The target is a bacterial ThiS family protein.

Target sequence: MAGNIELHAFMGLADVFRQRQWSNPHAFCLDADLTGKALLAALDIDASNVEVMFINRKAFAVDCARIHPGDRVALVPPGVPGPHRFLLGFKNR

Starting antibody Fv, with heavy chain (HC) and light chain (LC) each numbered sequentially: VH: EVQLQQSGTVLARPGASVKMSCKASGYTFAEYYTHWVKQRPGQGLEWIGTINSIIKLISYNQKFKGKAKLTAVTSASTAYMEVSSLTNEDSAVYYCTRRNAASEEKSQYWGQGTSVTVSS VL: DVLMTQTPLSLPVSLGDQASISCRSSQSFPEFFLRSGVEWYLQKPGQSPKLLIYKVSNRYSGVPDRFSGSGSGTDFTLKISRVEAEDLGVYYCFQSYGPRTFGGGTKLEIK

Predicted starting complex, target first:
């Protein structure tokens, strides 16, 4: 069951994507589920650099995150204070 | 045990291209990425680029854009690098390094290197 | 690109000495990334490089505790508390924030 992933990086992680010459958002086809850890390993991004993953606008810790084909995923670094929550979709929780 | 086996020594003429390989064996990793590193004789290490074929991300050192092309065949656990328009500056040992997606131990594997010699 | 400037280029020592190798990045990393992308490698003659230290200060599996890494801001250091013959070779620092870069290398050799 294949589906396109839409991957967004925010704040300092957007800078990482830019420095690595990656599109942001980045789209790719996924054929099977990934764990949050497996996605970060594939990105060569340490889990300590991601505080929360939003999957279809719902917040998950990296250890609890599962990504299915077709999901919209957002990566948020540590230290994002409350004023940015609205922009990241925390309001929809 | 996991091993990265790189293709053999290449003797090439200026202006030619070379395509070298890096195959993982021993057991299958869930997910990983491949870096390529150049080392000219008596010189330091120089990062060429990175490929992850599962999420379709490629990143190049600007110096090697247009010179090196990274590809992978995931079902064969093999990454490839093609170096084009060869000159004497391309004579080097080229290493691949791959990492196990299980990030807890930060397991890292290096190939034995592929020696490329460009001579007229 | 982030340059990693490594000093010294050559470090002659006697066995049992302490050795210290410095690496300076040309720019600061974002605070959340500061420690996670800096690594140290050893390459012995005729061998592939081997990881010693990741995340600035974490020893890779099997690396003796005489190796230690530290650093903050743009300044990073690898120390060897008591040099042994097996430690001889070329040391490289490395950053993975963006396009990866190695330091120029430090050759640890006997006086």
């Amino acid at each position: 069951m294949a589906g396109n992933i839409e991957l967004h990086a925010f704040m300092g992680l957007a800078d990482v994507f830019r420095q690595r010459q990656w599109s942001n958002p980045h789209a790719f086809c996924l054929d099977a589920d990934l764990t949050g850890k497996a996605l970060l390993a594939a990105l060569d991004i340490d889990a300590s650099n991601v505080e929360v993953m939003f999957i279809n606008r719902k917040a998950f810790a990296v250890d609890c995150a599962r990504i299915h084909p077709g999901d919209r995923v957002a990566l948020v670094p540590p230290g994002v204070p409350g004023p940015h929550r609205f922009l990241l979709g925390f309001k929809n929780r | 045990e996991v091993q990265l086996q790189q293709s053999g020594t290449v003797l090439a003429r200026p202006g030619a291209s070379v395509k070298m390989s890096c195959k993982a064996s021993g057991y299958t990793f869930a997910e990983y990425y491949t870096h390529w590193v150049k080392q000219r004789p008596g010189q330091g290490l120089e990062w060429i680029g990175t490929i992850n074929s599962i999420i379709k991300l490629i990143s190049y050192n600007q110096k090697f854009k247009g010179k090196a092309k990274l590809t992978a065949v995931t079902s064969a656990s093999t990454a490839y690098m093609e170096v084009s328009s060869l000159t004497n500056e391309d004579s080097a040992v080229y290493y691949c390094t791959r990492r196990n997606a299980a990030s807890e131990e930060k397991s890292q594997y290096w190939g034995q290197g592929t020696s490329v010699t460009v001579s007229s | 690109d982030v340059l990693m400037t490594q000093t010294p280029l050559s470090l002659p020592v006697s066995l049992g000495d302490q050795a210290s190798i410095s690496c300076r990045s040309s720019q600061s990393f974002p605070e959340f990334f500061l420690r996670s992308g800096v690594e140290w490698y050893l390459q012995k003659p005729g061998q592939s490089p081997k990881l010693l230290i990741y995340k600035v200060s974490n020893r890779y599996s099997g690396v003796p505790d005489r190796f230690s890494g530290s650093g903050s801001g743009t300044d990073f250091t690898l120390k060897i508390s008591r040099v042994e013959a097996e430690d001889l070779g070329v040391y490289y620092c490395f950053q993975s924030y963006g396009p990866r870069t190695f330091g120029g290398g430090t050759k640890l050799e006997i006086k």

All structures and outcomes here come from a computational model, and none has been tested by experiment.

## Design 1: HC L57G, LC G98L and LC R100Y

With HC L57G, LC G98L and LC R100Y, the design scores far below the starting antibody, which remains the current lead. In the lead, HC L57 packs against target W22 and H26, LC G98 grazes target Q19 and R20, and LC R100 forms a salt bridge with target D44. The mutant has no reliable modelled pose, so its contacts cannot be read, and this design alone cannot apportion the loss.

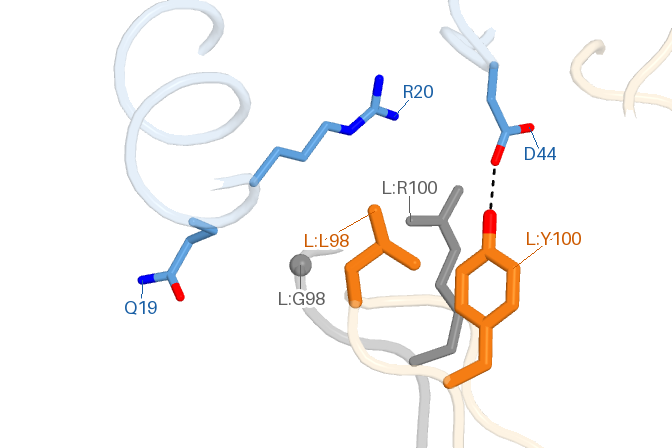
LC R100Y and LC G98L near target Q19, R20 and D44, with old side chains in gray, new ones in orange and target residues in blue. Throughout, dashed lines are the polar contacts of just the one model drawn; some don't hold up in repeat predictions, and the text doesn't count them.

## Design 2: HC R99H

HC R99H makes a far poorer predicted binder and is discarded. The arginine, in CDR-H3, forms a salt bridge with target D44. Histidine is shorter and mostly uncharged at neutral pH, so it probably cannot replace that pairing, and the model no longer places the antibody with confidence.

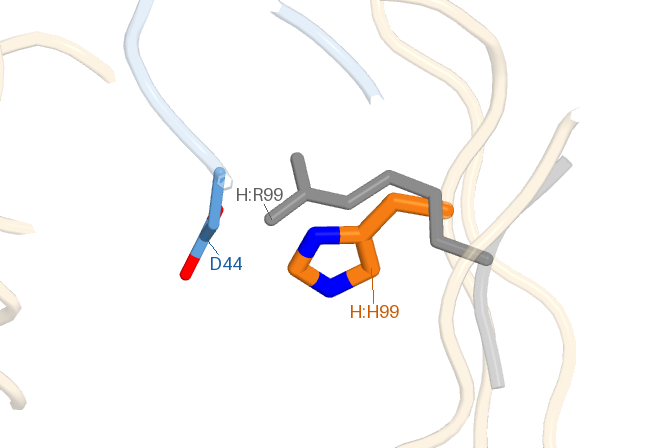
HC R99H beside target D44.

## Design 3: LC G98L

On its own, LC G98L sends predicted affinity down sharply. The CDR-L3 glycine only brushes target Q19 and R20, yet replacing it leaves the binding pose uncertain. Leucine may be too bulky here, or the loop may need a backbone conformation that favors glycine. This mutation could suffice to explain design 1, and it too is dropped.

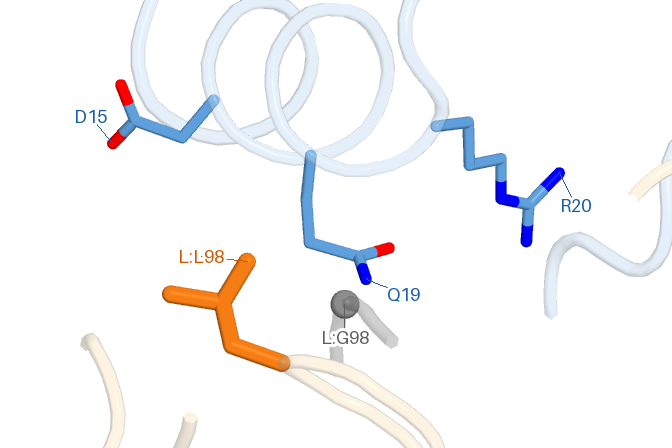
LC G98L with target D15, Q19 and R20.

## Design 4: HC Y32F

HC Y32F scores above the starting antibody and becomes the current lead. Neither aromatic residue makes a lasting target contact from this CDR-H1 position, although HC A101 now packs against target A41. Removing the hydroxyl may let the neighboring loops settle differently, but the contacts offer no direct explanation.

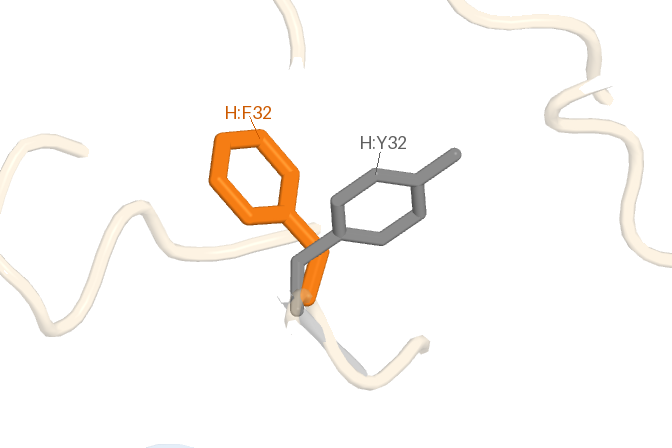
HC Y32F, with no target residue near enough to draw.

## Design 5: HC Y33P, HC K56R and LC F33Y

Predicted affinity rises when HC Y33P, HC K56R and LC F33Y are combined, and all three are carried forward. HC Y33 packed against target D44, whereas the proline reaches both A42 and D44. HC R56 skims target H26 as the lysine did, and LC Y33 keeps the phenylalanine's packing on target V16 and N49.

Nearby, HC F32 now rests on target A41, and HC A101 moves from A41 to target D44 and I45. LC F32 loses a backbone hydrogen bond to target N49, and LC K55 stops packing on target D46. A closer heavy chain fit around target A41 to I45 may explain the gain, but no single mutation can be credited.

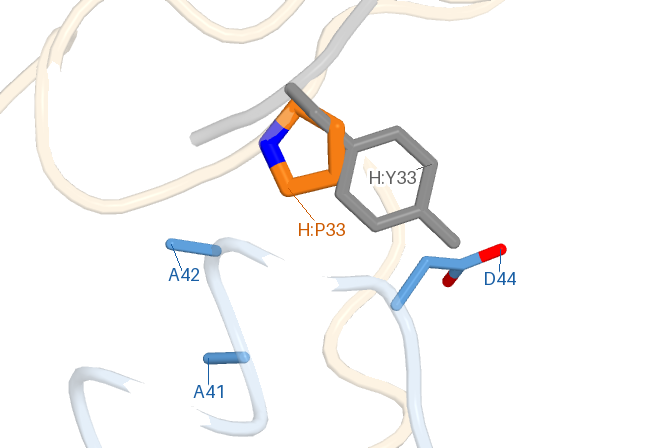
HC Y33P with target A41, A42 and D44.

## Design 6: LC R100Y

LC R100Y scores level with the current lead and is not kept. The CDR-L3 arginine pairs with target D44 but also sits near the like charge of target R20. Tyrosine hydrogen bonds to both and packs against R20, while HC S59 and LC Y97 lose their hydrogen bonds to that target residue. Relief of repulsion plausibly offsets the lost interactions.

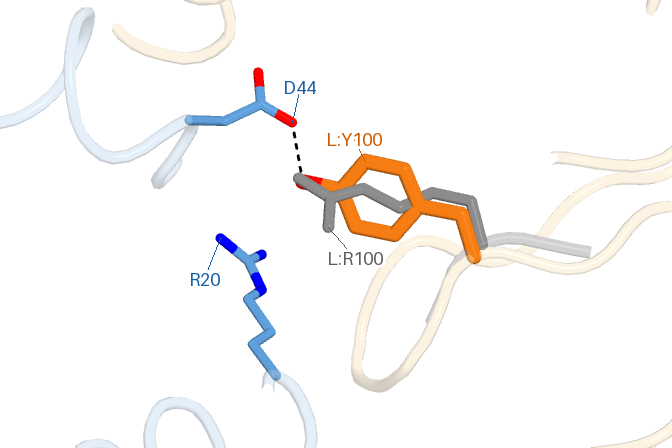
LC R100Y with target R20 and D44.

## Design 7: LC Y33D

Predicted affinity is about the same after LC Y33D, so the lead stands. The CDR-L1 tyrosine lies against target V16 and N49, whereas aspartate makes only glancing contact with target S48 and N49. LC F32 also loses its packing on target P78, and LC Y97 its hydrogen bond to target R20. That these losses cost so little suggests the ring at LC 33 is dispensable.

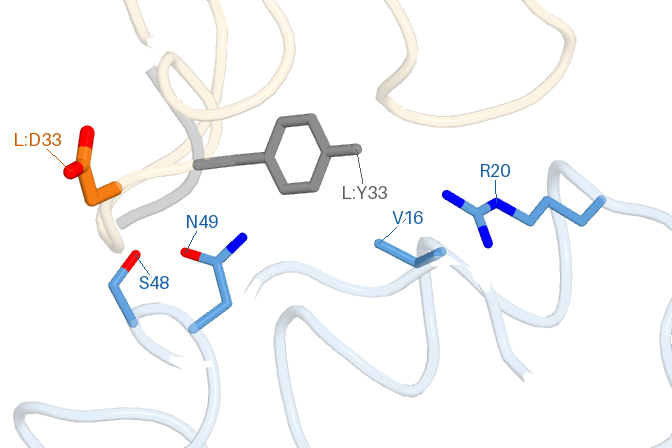
LC Y33D with target V16, R20, S48 and N49.

## Design 8: HC E31L and HC N52S

The pair HC E31L and HC N52S is superior by the score and gives a new lead. HC E31 lightly touched target A38, A41 and A42, and leucine extends this loose contact to target L34. In CDR-H2, HC N52 packed on target A42, whereas serine hydrogen bonds to its backbone. HC I54 also gains packing on target L30.

Leucine should suit this nonpolar patch better than a charged glutamate, and the small serine may allow a closer approach. Either mutation, or both, could be responsible.

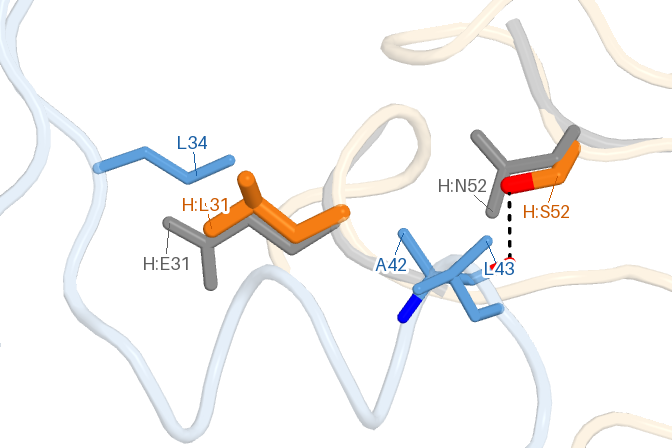
HC E31L and HC N52S with target L34, A42 and L43.

## Design 9: HC R56S and LC S36T

Together, HC R56S and LC S36T leave the score essentially unchanged, and neither is retained. HC S56 grazes target F28 as well as H26, which the arginine already brushed. LC T36 preserves the serine's packing on target D46 and hydrogen bond to target N49, and adds packing on N49. LC Y33 picks up target V16, while HC S59 loses its bond to the target R20 backbone. Keeping the hydroxyl probably makes threonine an easy substitute.

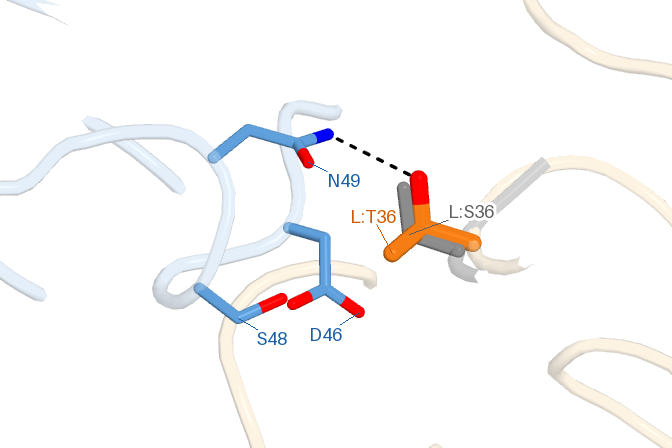
LC S36T with target D46, S48 and N49.

## Design 10: HC A102V

HC A102V is neither a better nor a poorer predicted binder, and alanine stays. In CDR-H3, the alanine packs on target L40 and A41, while the larger valine meets target K37, A41 and A47. LC Y33 gains packing on target L13 and a hydrogen bond to the target G12 backbone, but the salt bridge from HC K106 to target D46 disappears. The gains and losses appear to cancel.

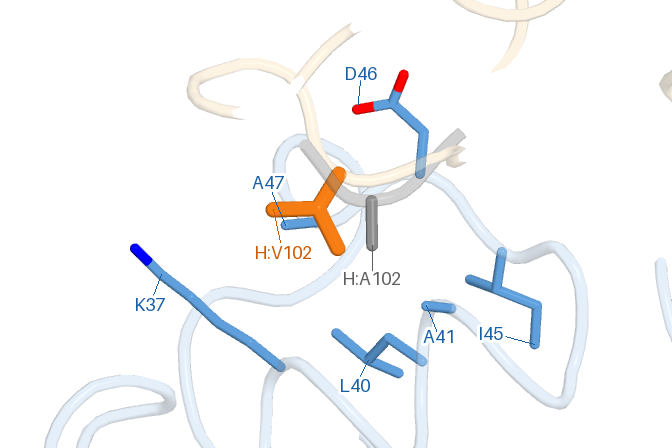
HC A102V with target K37, L40, A41, I45, D46 and A47.

## Design 11: HC R56K

Restoring lysine with HC R56K scores on a par with the current lead, which keeps its arginine. Both side chains are positive, and both scarcely reach target H26. This suggests that HC K56R contributed little to design 5.

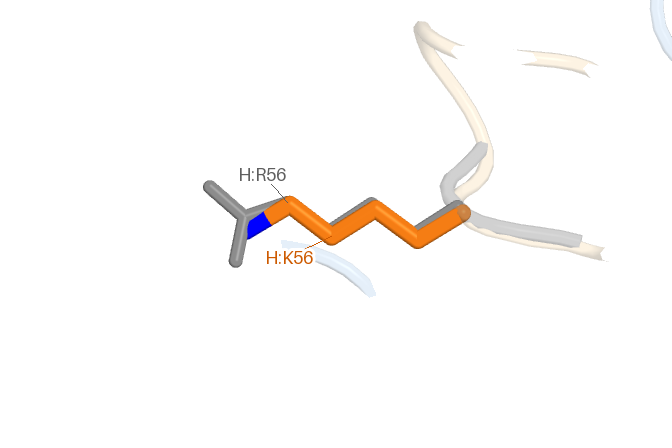
HC R56K, with no target residue within drawing range.

## Design 12: HC I54L, HC R56S and LC R100Y

Combining HC I54L, HC R56S and LC R100Y barely moves predicted affinity, so the lead is unchanged. HC L54 keeps the isoleucine's packing on target L30 and adds L34 and A42. HC S56 again only skims target H26 and F28, and LC Y100 again trades the salt bridge for hydrogen bonds to target R20 and D44. Since the latter two mutations appeared in neutral designs before, the extra leucine contacts probably add little.

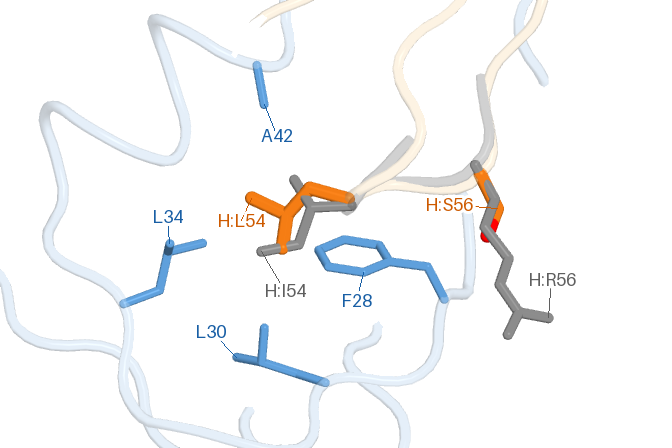
HC I54L and HC R56S with target F28, L30, L34 and A42.

## Design 13: HC E104F and LC G37A

The design carrying HC E104F and LC G37A roughly matches the lead's score and is set aside. Neither position, in CDR-H3 and CDR-L1 respectively, holds a steady target contact before or after mutation. LC Y33 gains packing on target V16, and LC S36 loses packing on target D46. The added nonpolar groups seem to find no target surface to bury.

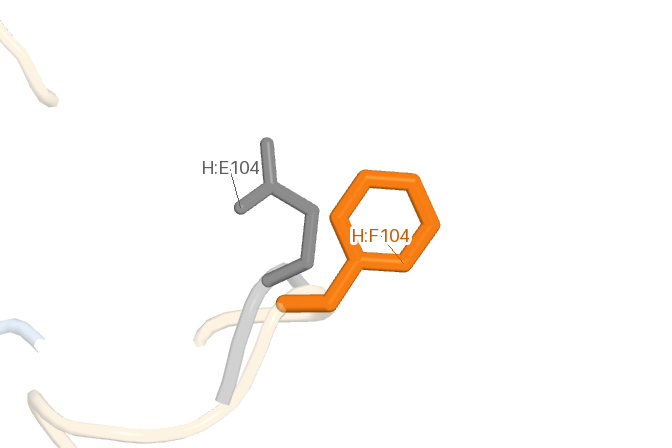
HC E104F, with no target residue close enough to show.

## Design 14: HC S52W

With HC S52W, predicted affinity falls steeply, and the mutation is rejected. The serine's hydrogen bond to the target A42 backbone gives way to packing on target R20, W22, L43 and D44 and a hydrogen bond to the L43 backbone. Broader contact need not mean a better fit. Asparagine and serine are both accommodated here, so the much larger tryptophan probably crowds the site and disturbs the surrounding interface.

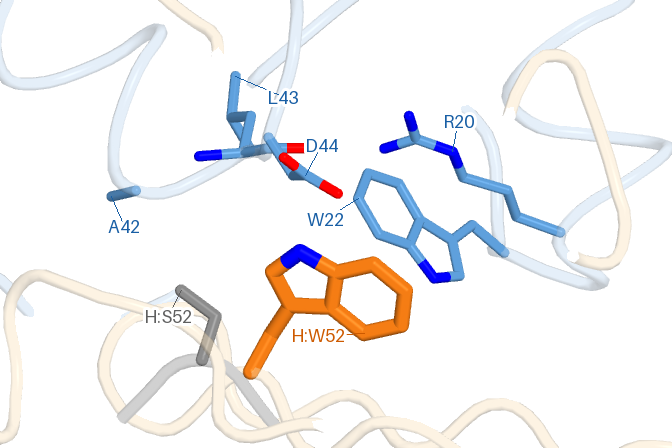
HC S52W with target R20, W22, A42, L43 and D44.

## Design 15: LC R100Y

Tested alone on the current lead, LC R100Y again scores about the same and is not adopted. Tyrosine packs on target R20 and hydrogen bonds to R20 and D44, replacing both the arginine's salt bridge and its repulsion. LC Y33 also gains packing on target V16. As in design 6, the two chemistries look like comparable ways to meet adjacent opposite charges.

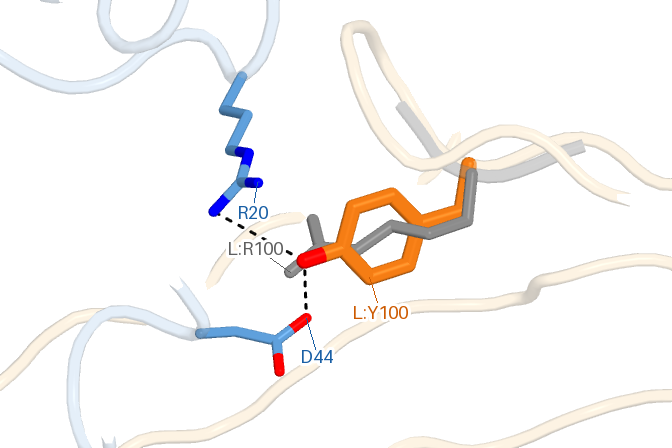
LC R100Y with target R20 and D44.

## What the target favors

The best design overall is design 8, a far better predicted binder than the starting antibody, with a confidently modelled interface. It carries HC E31L, Y32F, Y33P, N52S and K56R, together with LC F33Y.

Final sequence: VH: EVQLQQSGTVLARPGASVKMSCKASGYTFALFPTHWVKQRPGQGLEWIGTISSIIRLISYNQKFKGKAKLTAVTSASTAYMEVSSLTNEDSAVYYCTRRNAASEEKSQYWGQGTSVTVSS VL: DVLMTQTPLSLPVSLGDQASISCRSSQSFPEFYLRSGVEWYLQKPGQSPKLLIYKVSNRYSGVPDRFSGSGSGTDFTLKISRVEAEDLGVYYCFQSYGPRTFGGGTKLEIK

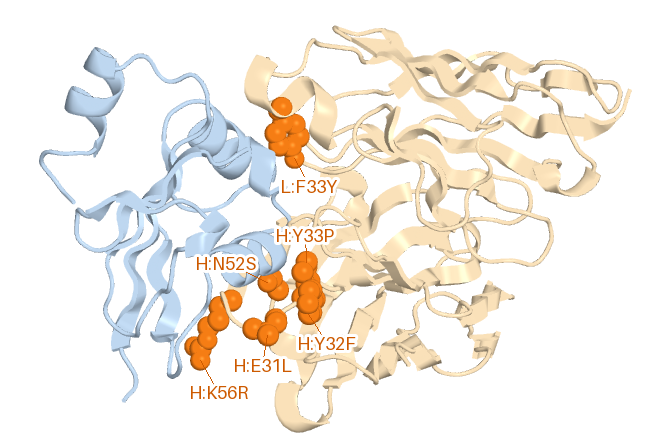
The final complex, with the target in pale blue, the antibody in pale orange and the side chains that differ from the start as orange spheres.

The predictions favor a close, largely nonpolar fit along target L40 to I45, supplied by HC F32, P33, A101 and A102, with the small polar HC S52 bonding to the target A42 backbone. They also favor arginine at HC 99 opposite target D44. HC K106 and LC K55 pair with target D46, although the HC K106 bridge can be lost without net cost when other contacts form.

Hydrophobic HC I54, I55 and L57 cover target W22, H26, F28 and L30. On the light chain, F32 lies against target G12, L13, P77 and P78, and Y97 against target V16 and Q19. These contacts describe the final model, but their individual worth is largely untested.

There is latitude elsewhere: arginine or tyrosine at LC 100, serine or threonine at LC 36, and varied side chains at HC 56 and LC 33. The predictions argue against histidine at HC 99, bulk such as tryptophan at HC 52, and replacing the glycine at LC 98 with a large residue such as leucine.